Mutations in a nanobody designed against a Roseburia DUF4313 protein

The target is a DUF4313 domain-containing protein from Roseburia.

Target sequence: MNEEIKVIKDDRGVEYKCLTYTSHFTGETDVAFDIQQYMNNGNMYIGLGCNEEGYLEPFADLTVNLGDTTPNYCAYVDTNNLPDAETFIADNELGTFTGFVKRSGYCEYPLYMFNPDKLRELCPDGLAMYEKNKGIVSENKQKNETR

Starting nanobody, numbered sequentially along the chain: EVQLVESGGGLVQAGDSLRLSCTASGRTSSIYAVAWFRQAPGKEREFVSVIRLRTLPTDYADSVRGRFSISADSAKNTVYLQMNSLKPEDTAVYYCAVDTTFSRGLSRSEEYYDHWGQGTQVTVSS

The two are predicted to dock like this:
């Protein structure tokens, strides 16, 4: 196993850390991570992108926003559009199924607690912004500010 | 390739409203954010507003915050800039621009935007 994290590069030379998503339908695809927040409730968004002719294009949204506020680092996983998503999460140690499932329409979506250390490795700027906007303070940080 | 068409500009009086539209065509799946910039004669182009698609967070220049509102209609591949309480200093050519870089947050900087429209003139008279 290569200890270095795999990287994909767009035509502008921007590098994206990636993992391999294995699909029963399309085979293996190297996917980069986009971590953001949904505007309406601040829930974590995780999008997956792949290299298409020198651009990073959407491969799929790993998460789905179902309206209710989720706990920090938790998100509903879009197993409807990504039937291999739970295997992808487990194989890469990205998170743990919480046991909660939410129904929306004709679909059920499992709630996962994502591993912040893995997310930070894959998309450090996105996770840092998520943490800042949620007001999350790392237990390892020193309290250097007196204000 | 991405193509952008602005519309909705015109001549109005101070205090009036206008709504600008930016409609995208072509390779629209790679658009992650849409911004409005404006350029008055003899001035540098300046940031007005931005929206990130999919998750829809927004940002505004301080000079327009509370008066302008950006929104998106993904079904029409269109982003709108609602401009209320217009002032003569809002007079400018308004440009829409798109960021096609994956996994980037919102930015006010022009260098983030790689495709630009031709612009639509907004003129606010007293």
């Amino acid at each position: 196993m290569n200890e270095e994290i795999k990287v994909i590069k767009d035509d502008r030379g921007v590098e994206y850390k990636c993992l391999t998503y294995t699909s029963h339908f399309t085979g293996e695809t190297d996917v980069a991570f986009d971590i953001q927040q949904y505007m309406n409730n601040g829930n974590m968004y995780i999008g997956l992108g792949c290299n298409e002719e020198g651009y990073l294009e959407p491969f799929a949204d790993l998460t789905v926003n179902l309206g209710d506020t989720t706990p920090n680092y938790c998100a509903y996983v879009d197993t409807n559009n990504l039937p291999d998503a739970e295997t992808f999460i487990a194989d890469n140690e990205l998170g743990t199924f919480t046991g909660f499932v939410k129904r929306s329409g004709y679909c059920e979506y499992p709630l996962y607690m994502f591993n912040p250390d893995k997310l930070r490795e894959l998309c450090p700027d996105g996770l840092a912004m998520y943490e800042k906007n949620k007001g999350i303070v790392s237990e390892n940080k020193q309290k250097n500010e007196t204000r | 390739e991405v193509q952008l068409v602005e519309s909705g500009g015109g001549l109005v009086q101070a205090g009036d409203s206008l709504r600008l539209s930016c409609t995208a065509s072509g390779r629209t799946s790679s658009i992650y954010a849409v911004a409005w910039f404006r350029q008055a004669p003899g001035k540098e182009r300046e940031f007005v507003s931005v929206i990130r698609l999919r998750t829809l967070p927004t940002d505004y220049a301080d000079s327009v915050r509370g008066r302008f509102s950006i929104s998106a209609d993904s079904a029409k591949n269109t982003v709108y800039l609602q401009m209320n309480s217009l002032k003569p200093e809002d007079t400018a050519v308004y440009y829409c621009a798109v960021d096609t870089t994956f996994s980037r947050g919102l930015s006010r900087s022009e260098e983030y935007y790689d495709h630009w429209g031709q612009g639509t003139q907004v003129t606010v008279s007293s």

All structures and effects on binding are computed estimates, and none has been tested experimentally.

Round 1 applies S29N+T55D+S103R to the starting nanobody, the initial reference. Its Ser29 (CDR1) hydrogen-bonds to target Glu57. Thr55 (CDR2) rests against target Gln37, Tyr38 and Tyr45 and forms a backbone hydrogen bond with Met39, while Ser103 (CDR3) bonds to the target's Phe33 backbone beside Asp34. Predicted binding is much weaker, and no reliable complex emerges. A charge against the tyrosines or crowding at position 103 could be responsible.

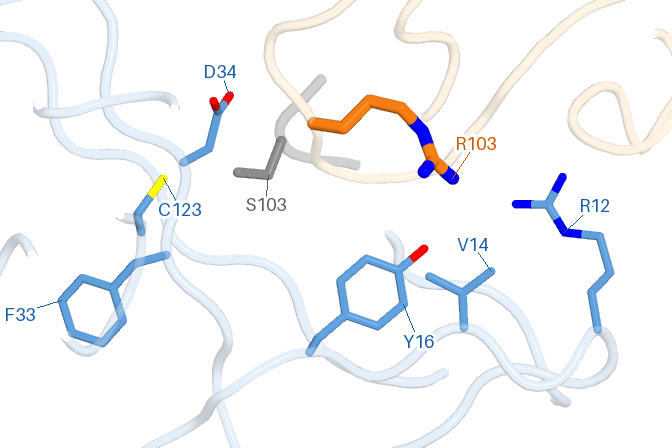
S103R near target Phe33 and Asp34, with the old side chain gray, the new one orange and target residues blue. In every panel, a dashed line is a polar contact in that particular model; only those that persist from model to model count as bonds in the text.

Round 2 tests F102Y+S103T in CDR3, where Phe102 nestles among target Tyr16, Ala32, Phe33, Asp34, Leu48, Gly49 and Leu56. The modelled interface deteriorates sharply, leaving the placement uncertain. This largely nonpolar pocket may lack room for a hydroxyl, although the branched threonine could also interfere.

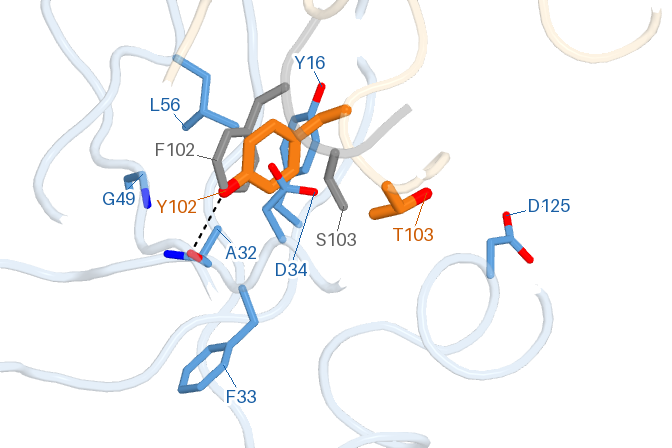
F102Y+S103T with target Tyr16, Phe33, Asp34 and Leu56.

Round 3 pairs R54K+S103R. Binder Arg54 lies against target Pro58 and forms a salt bridge with Asp61. The variant is expected to be a weaker binder and has no dependable pose. Lysine keeps the charge but may not reproduce arginine's reach, and Arg103 is again a suspect.

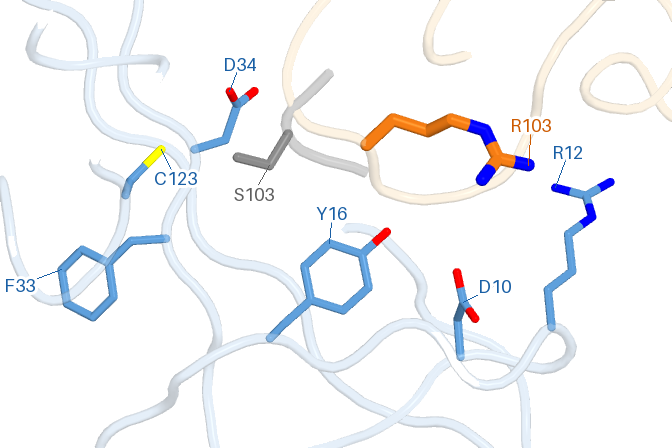
S103R with target Tyr16, Phe33 and Asp34.

In round 4, S29I+S103L+D114E replaces both hydrogen-bonding serines and the binder aspartate that pairs with target Arg12. This is predicted to impair binding severely. The new contacts are unresolved, but neither isoleucine nor leucine can form a side-chain hydrogen bond.

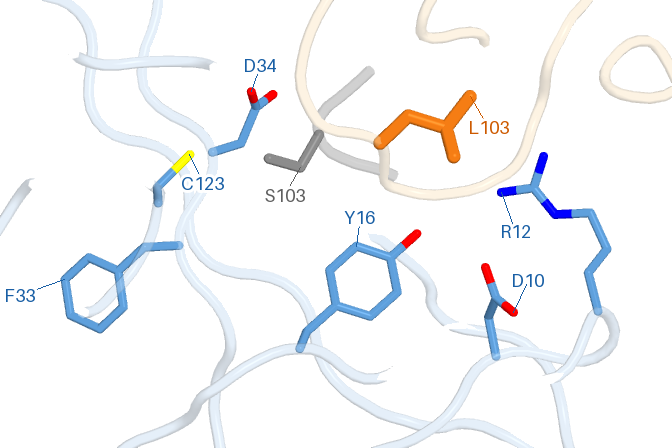
S103L with target Tyr16, Phe33 and Asp34.

Round 5 introduces R27M+R52D. Binder Arg27 touches target Tyr55, bonds to the Glu52 backbone and pairs with Glu57, while Arg52 pairs with target Asp34 and leans on Gln36. The modelled interaction gets far weaker, with no settled arrangement. Both mutations remove positive charge from an acidic surface, and the new aspartate probably repels target Asp34.

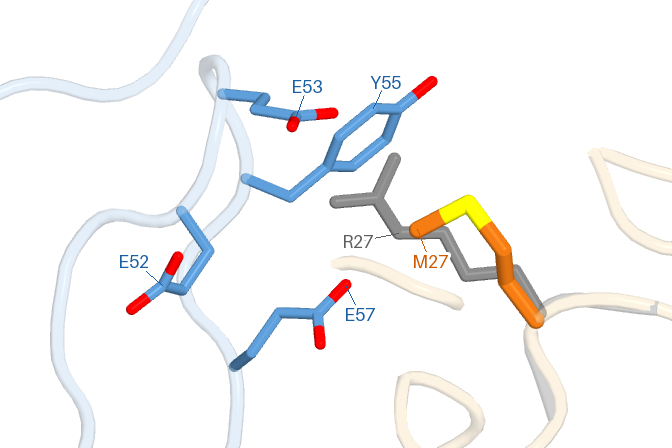
R27M overlaid on the reference pose, with target Glu52, Tyr55 and Glu57.

Round 6 combines Y32M+T55I+F102Q, altering binder Tyr32, which hydrogen-bonds to the target's Leu56 backbone, along with Thr55 and the pocket-filling Phe102. Predicted binding is much weaker. No trustworthy pose is available, but exchanging the pocket's aromatic ring for a polar amide is a plausible cause.

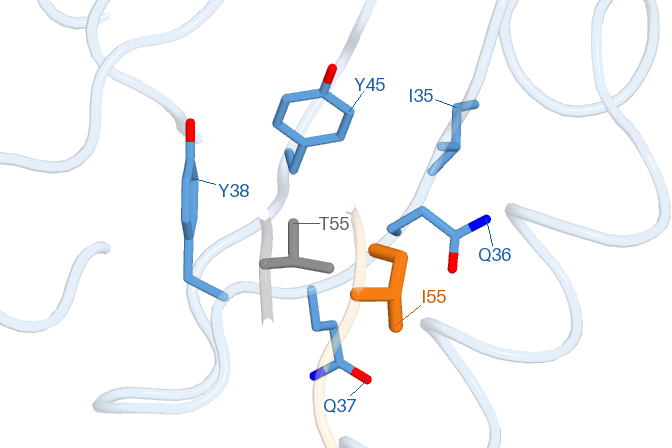
T55I overlaid on the reference pose, with target Gln37, Tyr38 and Tyr45.

Round 7 makes S29G+S30G+S103N. Binder Ser29 bonds to target Glu57, Ser30 only grazes it, and Ser103 bonds to the Phe33 backbone. Predicted binding is essentially unchanged, so the reference stays. The glycines make little contact, whereas Asn103 keeps the Phe33 bond and touches target Tyr16, Asp34 and Cys123. A compact, unbranched-at-the-base polar side chain appears to fit here.

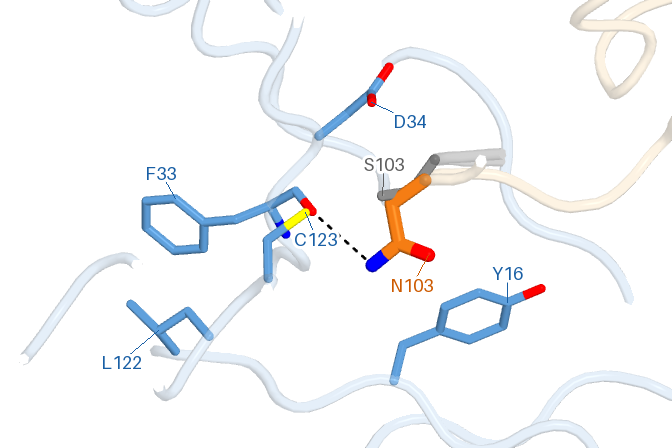
S103N with target Tyr16, Phe33, Asp34 and Cys123.

Round 8 tests R52T+T55W at the CDR2 residues facing target Asp34 and the Tyr38/Tyr45 patch. The variant is expected to be a far weaker binder and cannot be placed reliably. Threonine may be too short to reach Asp34, and tryptophan too large for the patch.

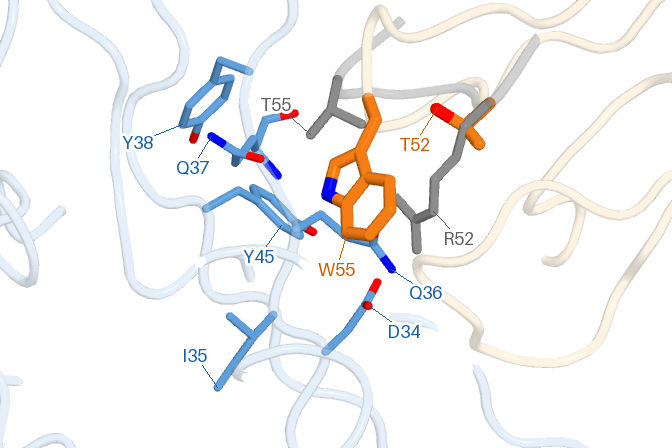
R52T+T55W overlaid on the reference pose, with target Asp34, Tyr38 and Tyr45.

In round 9, R27K+P57K changes the binder arginine beside target Glu57 and a proline that brushes target Gln37 and Met39. The modelled interface deteriorates, and its geometry is uncertain. Added positive charge is apparently not enough, perhaps because arginine's hydrogen bonds or proline's rigidity matter.

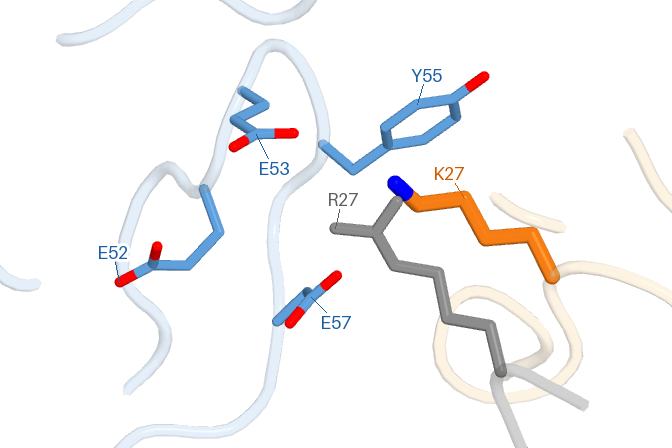
R27K with target Glu52, Tyr55 and Glu57.

Round 10 applies Y32W+R52Y, replacing the binder's partners for the target's Leu56 backbone and Asp34. Predicted binding is stronger, and this design becomes the reference. Trp32 lies against target Glu57 and Pro58, while Tyr52 hydrogen-bonds to Asp34 and packs against it and Gln36. Binder Ser29 sits closer against target Glu57 and Ser103 gains a bond to Asp34, although Thr55 loses its backbone bond to Met39. Broader aromatic packing may outweigh the lost salt bridge, but the two mutations cannot be credited separately.

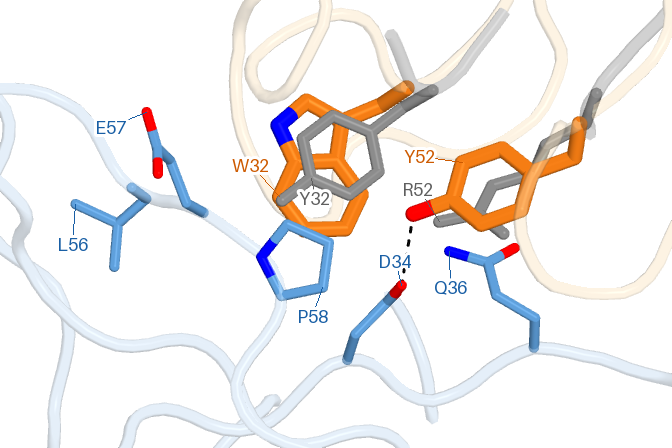
Y32W+R52Y with target Asp34, Gln36, Glu57 and Pro58.

Round 11 introduces S29T+W32Y+F102I, at two binder residues touching target Glu57 and at the pocket phenylalanine. The modelled interaction gets much weaker, with no credible pose. Restoring Tyr32 may give up packing, and branched isoleucine probably fills the pocket less well than a flat ring.

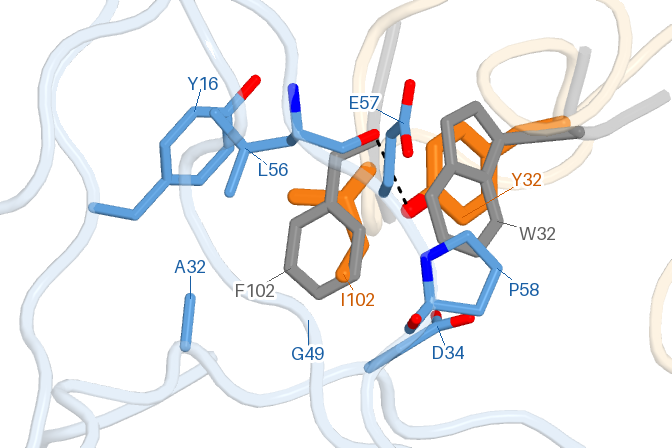
W32Y+F102I with target Tyr16, Leu56, Glu57 and Pro58.

Round 12 pairs Y52H+F102N, changing both binder rings that contact target Asp34. The pair is predicted to impair binding greatly. Contacts cannot be assigned, but histidine may fall short of Asp34, and asparagine would leave the pocket underfilled and more polar.

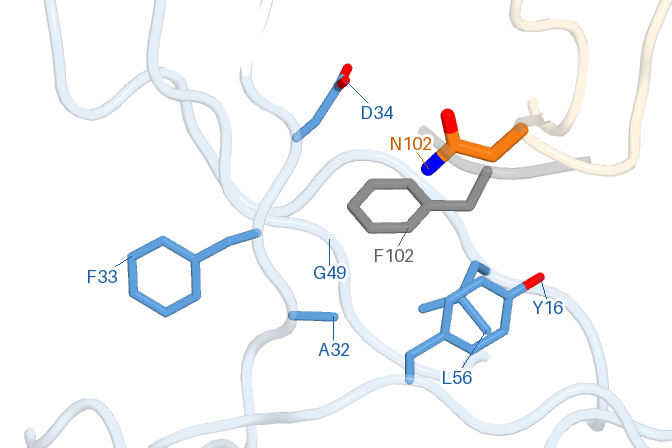
F102N overlaid on the reference pose, with target Tyr16, Ala32 and Leu56.

Round 13 combines S30P+Y52G+F102Y. Binder Ser30 now rests on target Tyr55, Tyr52 bonds to Asp34, and Phe102 occupies the pocket. Predicted binding is far weaker, without a well-defined complex. Glycine removes the side chain that engages Asp34, and the Tyr102 hydroxyl and a stiffer CDR1 may add to the cost.

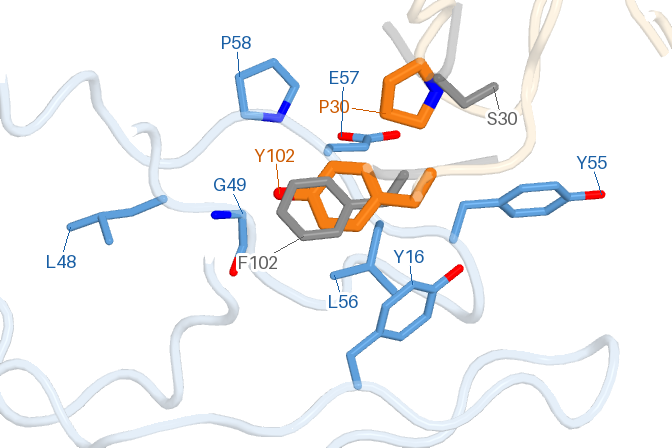
S30P+F102Y overlaid on the reference pose, with target Tyr16, Tyr55 and Leu56.

Round 14 makes Y52S+T55V, where binder Tyr52 covers target Asp34 and Gln36 and Thr55 meets Tyr38 and Tyr45. The modelled interface deteriorates markedly and yields no convincing pose. Valine is close to threonine in shape, so the lost aromatic ring is the likelier cause.

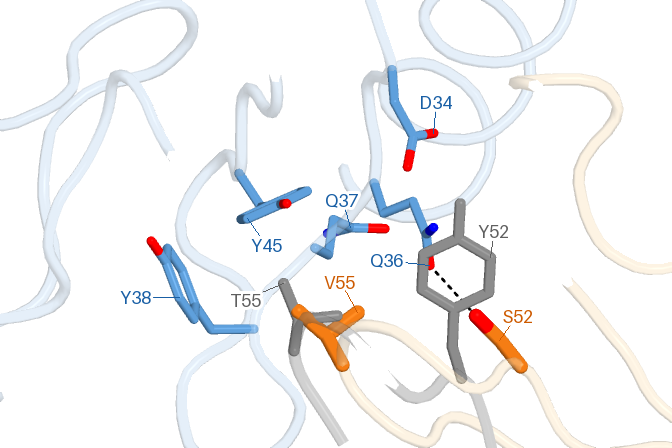
Y52S+T55V with target Asp34, Gln36, Tyr38 and Tyr45.

Round 15 tests S30R+T55V+L56G. Binder Ser30 touches target Tyr55, Thr55 meets the tyrosine patch, and Leu56 skims Met39. The variant is expected to be a stronger binder and becomes the reference. Arg30 bonds to the target's Glu52 backbone, lies along Tyr55 and Glu57, and forms a salt bridge with Glu57, while binder Arg27 relinquishes its Tyr55 packing and Glu57 bridge. Val55 keeps the tyrosine contacts, and Gly56 remains peripheral. Position 30 may present an arginine to this acidic patch more effectively, though its contribution is not isolated. The tolerance of valine here also points to Y52S as the problem in round 14.

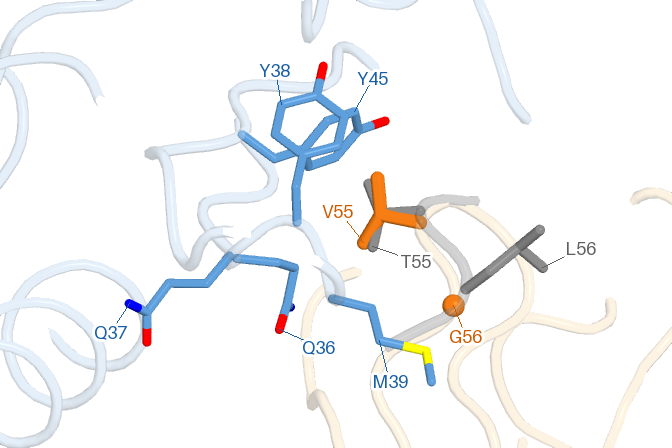
T55V+L56G with target Tyr38, Met39 and Tyr45.

Round 16 applies T101M+G105L in CDR3, where Thr101 hydrogen-bonds to target Arg12 and Gly105 makes only glancing contact with Gln36. The modelled interaction gets stronger, and both mutations are kept. Met101 packs against target Arg12 and Val14, and Leu105 reaches the helical Asp125 and Met129. Binder Val55 gains the backbone bond to target Met39, while Ser103 loses its bond to Asp34. Additional nonpolar contact around the pocket plausibly explains the gain.

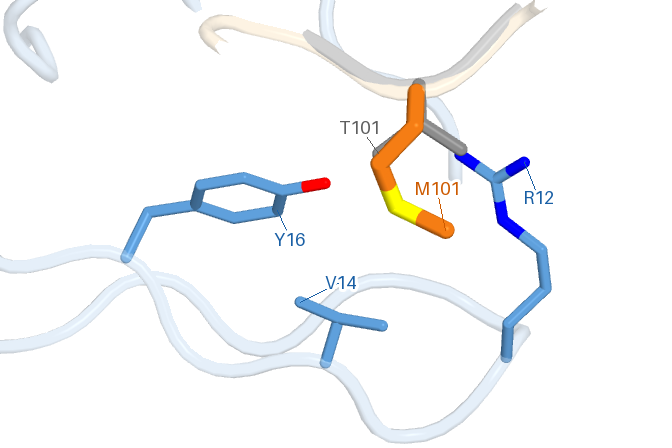
T101M with target Arg12, Val14 and Tyr16.

This design, carrying S30R+Y32W+R52Y+T55V+L56G+T101M+G105L, is the best overall, with a confidently modelled interface and much stronger predicted binding than the starting nanobody.

Final sequence: EVQLVESGGGLVQAGDSLRLSCTASGRTSRIWAVAWFRQAPGKEREFVSVIYLRVGPTDYADSVRGRFSISADSAKNTVYLQMNSLKPEDTAVYYCAVDTMFSRLLSRSEEYYDHWGQGTQVTVSS

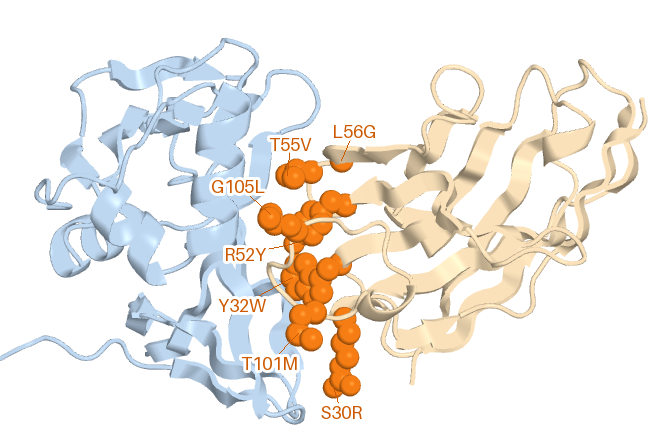
The final complex, with the target pale blue, the binder pale orange and side chains that differ from the start as orange spheres.

The predictions favor a binder with Phe102 in the pocket lined by target Tyr16, Ala32, Leu48 and Leu56. Beside it, they favor serine or asparagine at 103 to bond to the target's Phe33 backbone, and nonpolar Met101 and Leu105 to reach target Val14 and Met129. In CDR2, they favor a long hydrogen-bonding residue at 52, preferably tyrosine, against target Asp34, and compact valine or threonine at 55 against Tyr38 and Tyr45. In CDR1, Trp32 covers target Glu57 and Pro58. Charges are complementary, with binder Arg27, Arg30 and Arg54 meeting target Glu53, Glu57 and Asp61, and binder Asp114 meeting target Arg12.

The predictions disfavor replacing Phe102, even with tyrosine, as well as short or acidic residues at 52, larger or charged residues at 55, arginine, leucine or threonine at 103, and lysine in place of the interface arginines. Because every round changes several residues, these position-by-position preferences remain inferences.